# Fitting a helical minibinder to a DUF4279 domain

An exposed sheet is an awkward surface for a helical binder. At this site on a DUF4279 domain-containing protein, small side chains and a methionine lay among acids and arginines. The chemical problem was to cover the nonpolar surface without stranding the charges around it.

Target sequence: MSDVYELTIAVDLRDEISDAELAELSWHLGIGPRPDRLTIVTAFPVVVLDDSDMPVIEDDPRPLLAGRGAAWRVGGVLCSALASRADLPRKGWSLMSRQEMHPDDFDEVGELLRWLAARAHATHVREDGAVGVGFLRFHEAEIPEALRVESGQVRWPA

Starting binder, 86 residues: SKLIELLEEIIEAANKRGDEVVQGFAQVALERAEENAKREDKEAKKDEKEDIKDVIERLKNLSKSYPESKELFDEAIEALEKEIAQ

The predicted pose of the binder on its target:
Amino acid sequence: MSDVYELTIAVDLRDEISDAELAELSWHLGIGPRPDRLTIVTAFPVVVLDDSDMPVIEDDPRPLLAGRGAAWRVGGVLCSALASRADLPRKGWSLMSRQEMHPDDFDEVGELLRWLAARAHATHVREDGAVGVGFLRFHEAEIPEALRVESGQVRWPA
Amino acid sequence: SKLIELLEEIIEAANKRGDEVVQGFAQVALERAEENAKREDKEAKKDEKEDIKDVIERLKNLSKSYPESKELFDEAIEALEKEIAQ
């Protein structure tokens, strides 16, 4: 039985993102190439077996929000977009993404969510100080649960 | 909720026309609206009009970035604008 989740991200980002960070974010969204150096999510540890069947840890960078087309289990389609807000109030960028996620990706996606929350416009800050960055839904659940970042920690739904 | 009903209609229209961009982003907006509907206080109703305005703004901005989907974005925006004019 697969533990598959629908990940939804909807966040307006402030105008304080460097060109290098924007390139890295674009790579995660599947709209740009991987930059030479990663600064947002810097480690993608995976356990592999060497020639002697001994476990070793390798680094396997991968774009986290690049899914496109028909979803496998969560219904609907997968998409990501980053749109400039240069001509709008709350200058910066609007990010929207709908992805299918496995629990193995929680750590890396969590790093990305923390980075997004740190750069989110104040409109995403709830009355309790947590930053709402999106939603998570188990594929068999009807109602998504809010994803929030509080004090630098992602509050994953139970 | 009128926002939820309109977004479901937009998603269905996008699916029938094979527009994965509008379908995916309308789904994102729908999920936000469903979470907001779980709120119990009176401000949820005021927030619905503001939520509709926010969705309109986001769709207009996205339409600039996805001209291949402009016609369906415009149709979705018009439906939402009619709702807030009431």

The binder laid helix 2 across the target's strands, with helix 4 alongside. Every structure and outcome described here was computed, and none was confirmed by experiment.

## 1. N61→D

Binder N61, on helix 4, only grazed target A83, S84, R85 and L88. With aspartate there, computed binding went down, and the starting design stayed in place. The variant could not be positioned reliably, so its contacts were unknown. A carboxylate may have been costly to desolvate beside alanine and leucine, even with an arginine nearby.

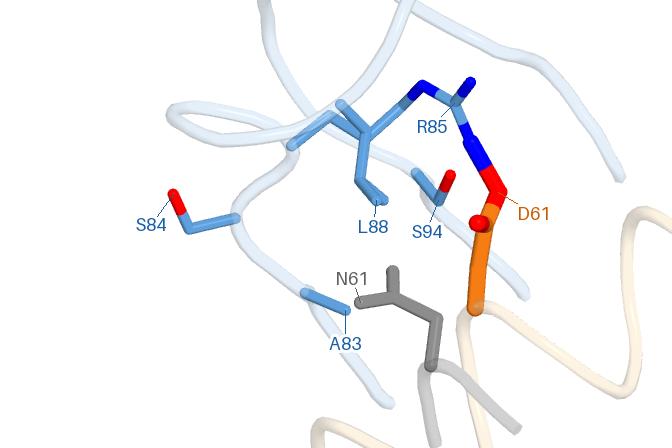
N61→D near target A83, S84, R85, L88 and S94, with the old side chain gray, the new one orange and target residues blue. In every panel, a dashed line is a polar contact in that particular model; the text follows the consensus of the predictions, so the two can differ.

## 2. V28→P

In the middle of helix 2, binder V28 rested against target T8, M96 and R98. Proline brought a predicted loss, and no trustworthy pose emerged. Since proline lacks the amide hydrogen a helix needs, it probably distorted the segment lying across the sheet.

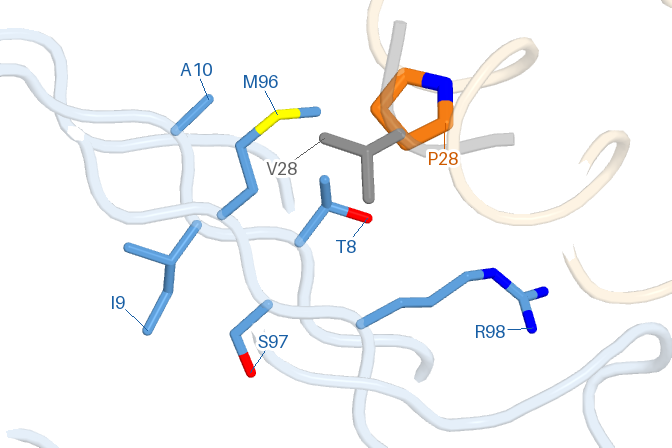
V28→P beside target T8, I9, A10, M96, S97 and R98.

## 3. E31→F

Binder E31 formed a salt bridge with target R98, hydrogen-bonded to T8 and touched P144, though it also sat near the like-charged E6. Predicted affinity was lower with phenylalanine, and the binding mode became uncertain. Losing both polar interactions presumably outweighed any relief from E6.

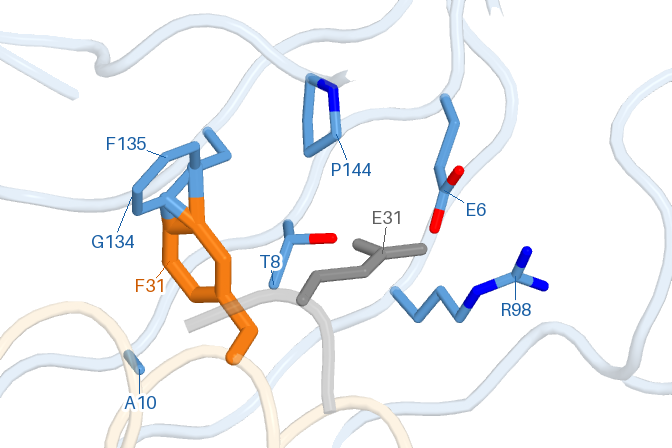
E31→F among target E6, T8, A10, R98, G134, F135 and P144.

## 4. F25→D

The ring of binder F25 covered target C79, S80, A81 and M96. Aspartate was predicted to destabilize the complex, leaving no dependable placement. The likely cost was twofold: a broad hydrophobic contact was removed, and a charge was set against a largely nonpolar patch.

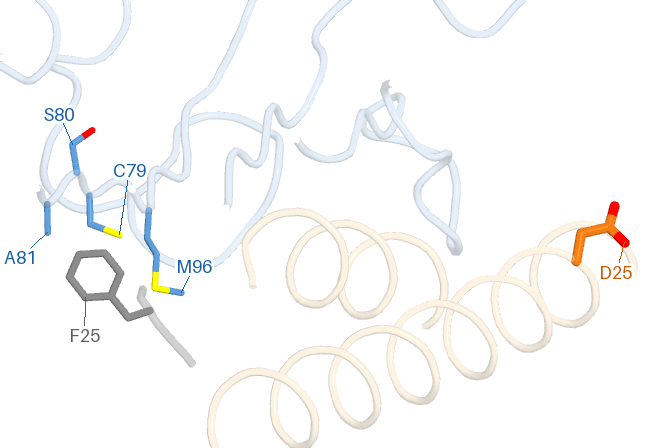
F25→D near target C79, S80, A81 and M96, with the variant superposed on the earlier design's pose.

## 5. E20→R

Binder E20, early in helix 2, leaned on target V77. Reversing its charge reduced predicted binding. The variant had no well-defined pose, and because the glutamate had formed no salt bridge with the target, the contacts offered no clear explanation.

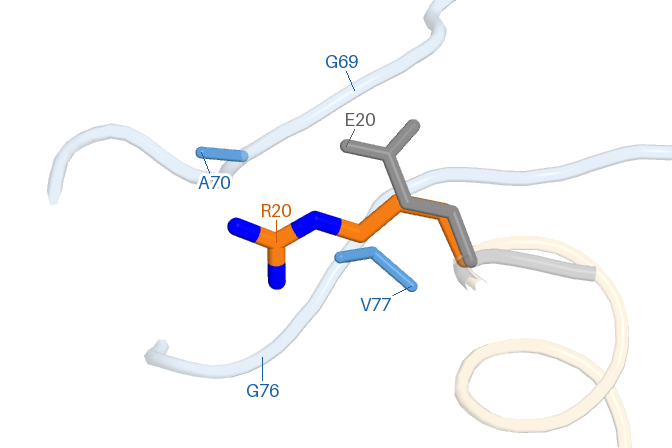
E20→R near target G69, A70, G76 and V77, with the variant overlaid on the earlier design's pose.

## 6. E20→F

Here the glutamate against target V77 became an aromatic residue. Computed binding fell, again without a credible pose, so the starting sequence remained the best design so far. A ring might have suited a valine neighbor, and the cause of the loss was unclear.

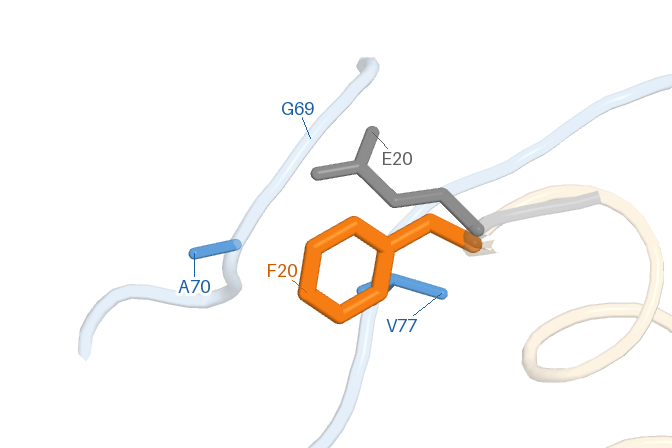
E20→F near target G69, A70 and V77, with the variant placed on the earlier design's pose.

## 7. A29→I

Binder A29, on helix 2, only just reached target M96. Isoleucine produced a large predicted gain, and this variant became the best design so far. The longer side chain now pressed against M96, probably filling space the methyl group had left empty. Elsewhere, binder R32 gave up its contact with target F135 and formed a salt bridge with D12, while binder R58 came near the like-charged target R85.

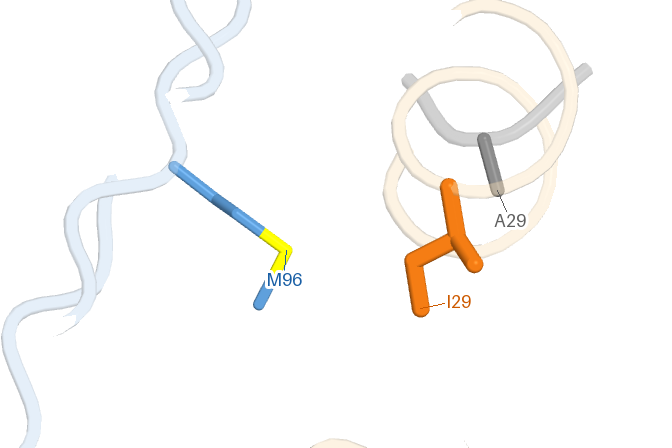
A29→I next to target M96.

## 8. L62→Y

With I29 in place, binder L62 met the same target M96 from helix 4. Predicted affinity was much lower with tyrosine, and the leucine was kept. The ring touched both A81 and M96, and binder V28 picked up a contact with target R98, so lost contacts did not explain the drop. Perhaps tyrosine was too bulky or too polar for the space beside the methionine.

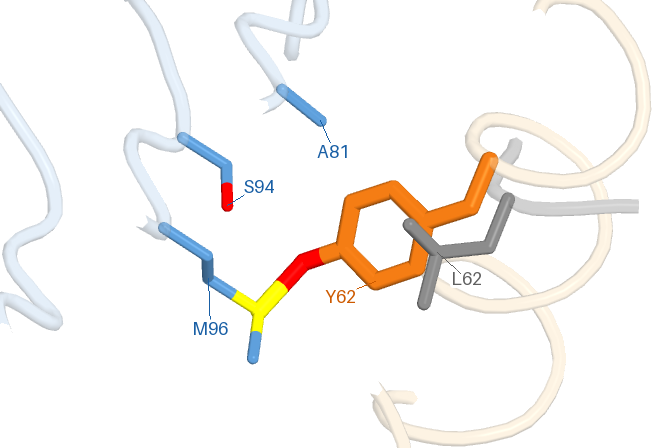
L62→Y beside target A81, S94 and M96.

## 9. G24→T

Binder G24, on helix 2, made only glancing contact with target R98. Threonine was predicted to stabilize the complex greatly, and it joined I29 in the best design so far. The new side chain nestled against target C79 and R98, and the salt bridge from binder E31 to R98, which had lapsed in the I29 design, returned. Threonine plausibly filled a gap and helped hold the arginine where the glutamate could reach it.

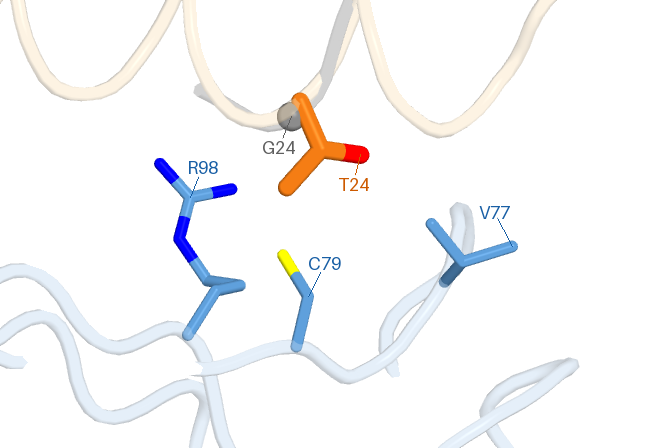
G24→T near target V77, C79 and R98.

## 10. E20→G

In the design carrying T24 and I29, binder E20 still lay against target V77. Removing its side chain left predicted binding essentially unchanged, and the substitution was not adopted. Glycine scarcely reached V77, which suggested that this contact contributed little in this design.

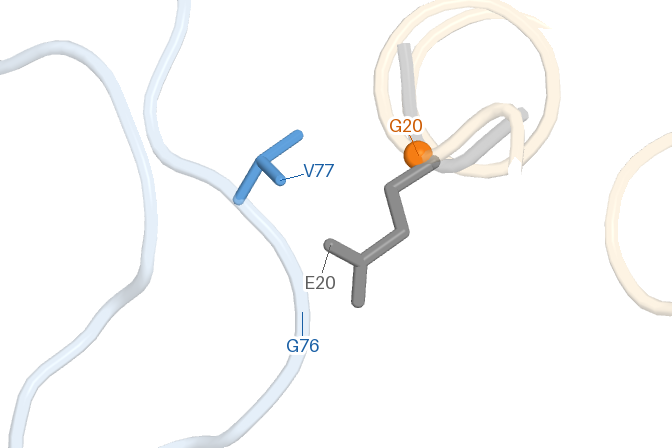
E20→G beside target G76 and V77.

## 11. E20→Y

The same binder glutamate, next to target V77, was exchanged for tyrosine. Computed binding held about level, and E20 stayed. Tyrosine preserved the V77 contact to no evident benefit. Since both glycine and a large ring were tolerated, the earlier losses with arginine and phenylalanine may have reflected a more fragile starting interface, although neither was retested with T24 and I29 present.

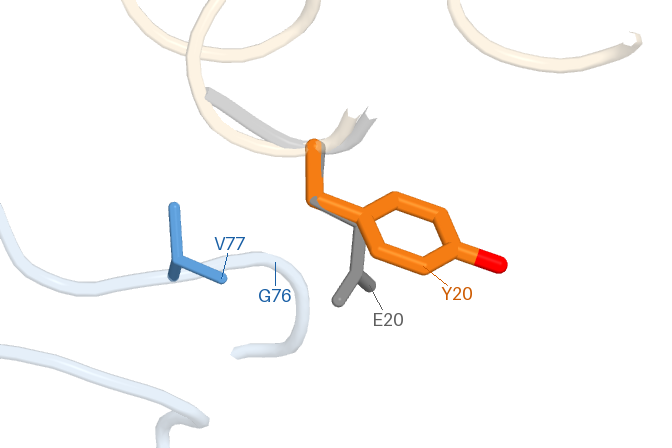
E20→Y beside target G76 and V77.

## 12. Y66→G

From the loop after helix 4, binder Y66 hydrogen-bonded to the backbone of target S80. Glycine caused a large predicted loss and was discarded. It made no persistent contact with the target, and the salt bridge between binder E31 and target R98 disappeared too. Binder R58 gained a contact with target M96, and both it and binder R32 moved away from the like-charged target R90, but these shifts did not compensate. The tyrosine probably anchored this end of the binder, and glycine may also have loosened the loop.

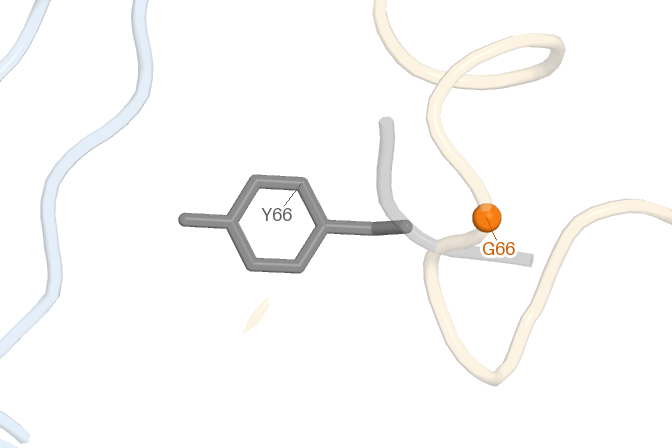
Y66→G, with the old binder superposed on the new pose and no target residue close enough to be drawn.

## 13. R58→F

Binder R58, on helix 4, had mixed surroundings: a salt bridge with target D12 and a hydrogen bond to S94, but also R85 and R90 close by. With phenylalanine, predicted affinity was about the same, so arginine was retained. The ring spread over target A81, A83, S94 and M96, while binder L62 lost touch with M96. Among other shifts, binder T24 reached target V77, and binder D54 and E57 came near the acidic target residues D12 and D87, respectively. New packing and reduced arginine repulsion seemed roughly to balance what was given up.

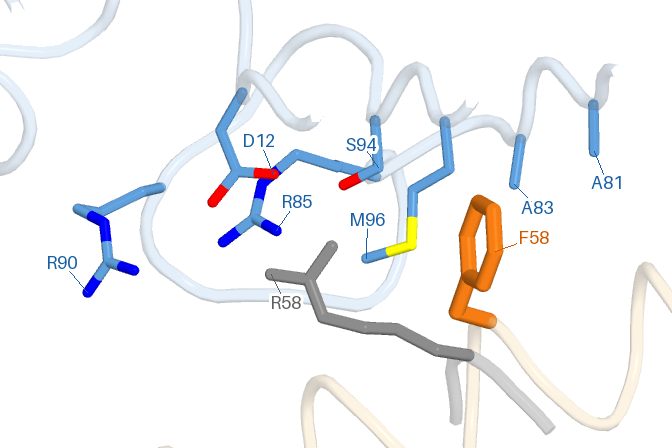
R58→F among target D12, A81, A83, R85, R90, S94 and M96.

## 14. E35→I

Further along helix 2, binder E35 rested on target F135 and formed a salt bridge with R148. Predicted binding was reduced with isoleucine, and the best design so far stood. The F135 contact survived, but the R148 bridge was gone, as was the one from binder E31 to target R98. Binder R32 made new hydrogen bonds to target T123 and H124, which apparently did not make up for the two lost ion pairs.

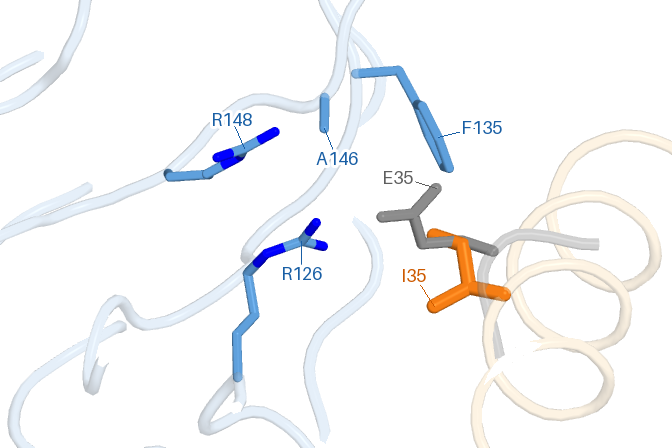
E35→I near target R126, F135, A146 and R148.

## 15. Y66→M

Binder Y66, with its hydrogen bond to the target S80 backbone, was replaced by a flexible nonpolar residue. Computed binding went down, though less than with glycine, and tyrosine was kept. Methionine only brushed target S80 and A81, and the bridge between binder E31 and target R98 was again lost. Bulk alone seemed to supply only part of what tyrosine provided, consistent with a role for its hydrogen bond or its rigid ring.

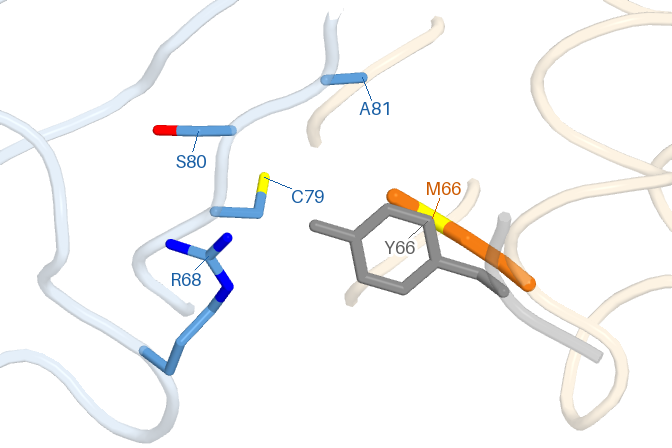
Y66→M near target R68, C79, S80 and A81.

## The resulting design

The best design overall was G24→T + A29→I, with a confidently modelled interface and predicted binding far above that of the start.

Final binder: SKLIELLEEIIEAANKRGDEVVQTFAQVILERAEENAKREDKEAKKDEKEDIKDVIERLKNLSKSYPESKELFDEAIEALEKEIAQ

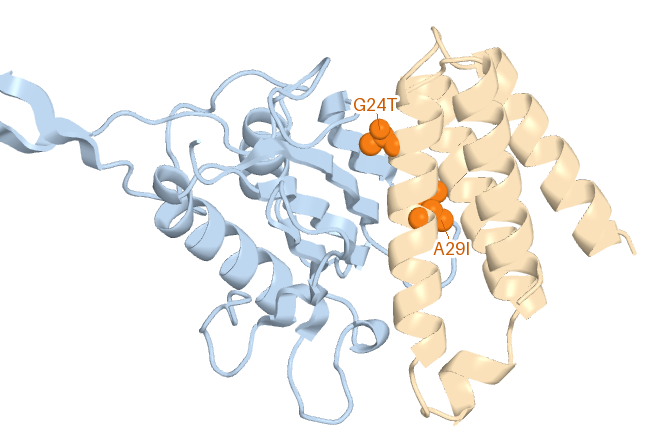
The whole final complex, with the target pale blue, the binder pale orange and the side chains that differ from the start as orange spheres.

## What the predictions favored

The predictions favored close, mostly nonpolar packing over target C79, A81, M96 and the stem of R98. Both gains came from modestly enlarging a small binder residue that hardly reached this surface, giving threonine at 24 and isoleucine at 29. Around them, the favored residues were an aromatic F25, a helix-compatible V28 and an aliphatic L62.

At the rim, the predictions preferred specific polar partners: binder E31 for target R98, E35 for target R148, and Y66 for the target S80 backbone. Binder position 58 accepted either arginine or phenylalanine, and position 20 tolerated glycine or tyrosine once the core was filled.

The changes to avoid, by these predictions, were aspartate at binder position 25 or 61, proline at 28, tyrosine at 62, nonpolar replacements for the glutamates at 31 and 35, and loss of the tyrosine at 66. The evidence at 25, 28, 31 and 61 was less secure, since those substitutions were tried only on the starting design and gave no reliable structure.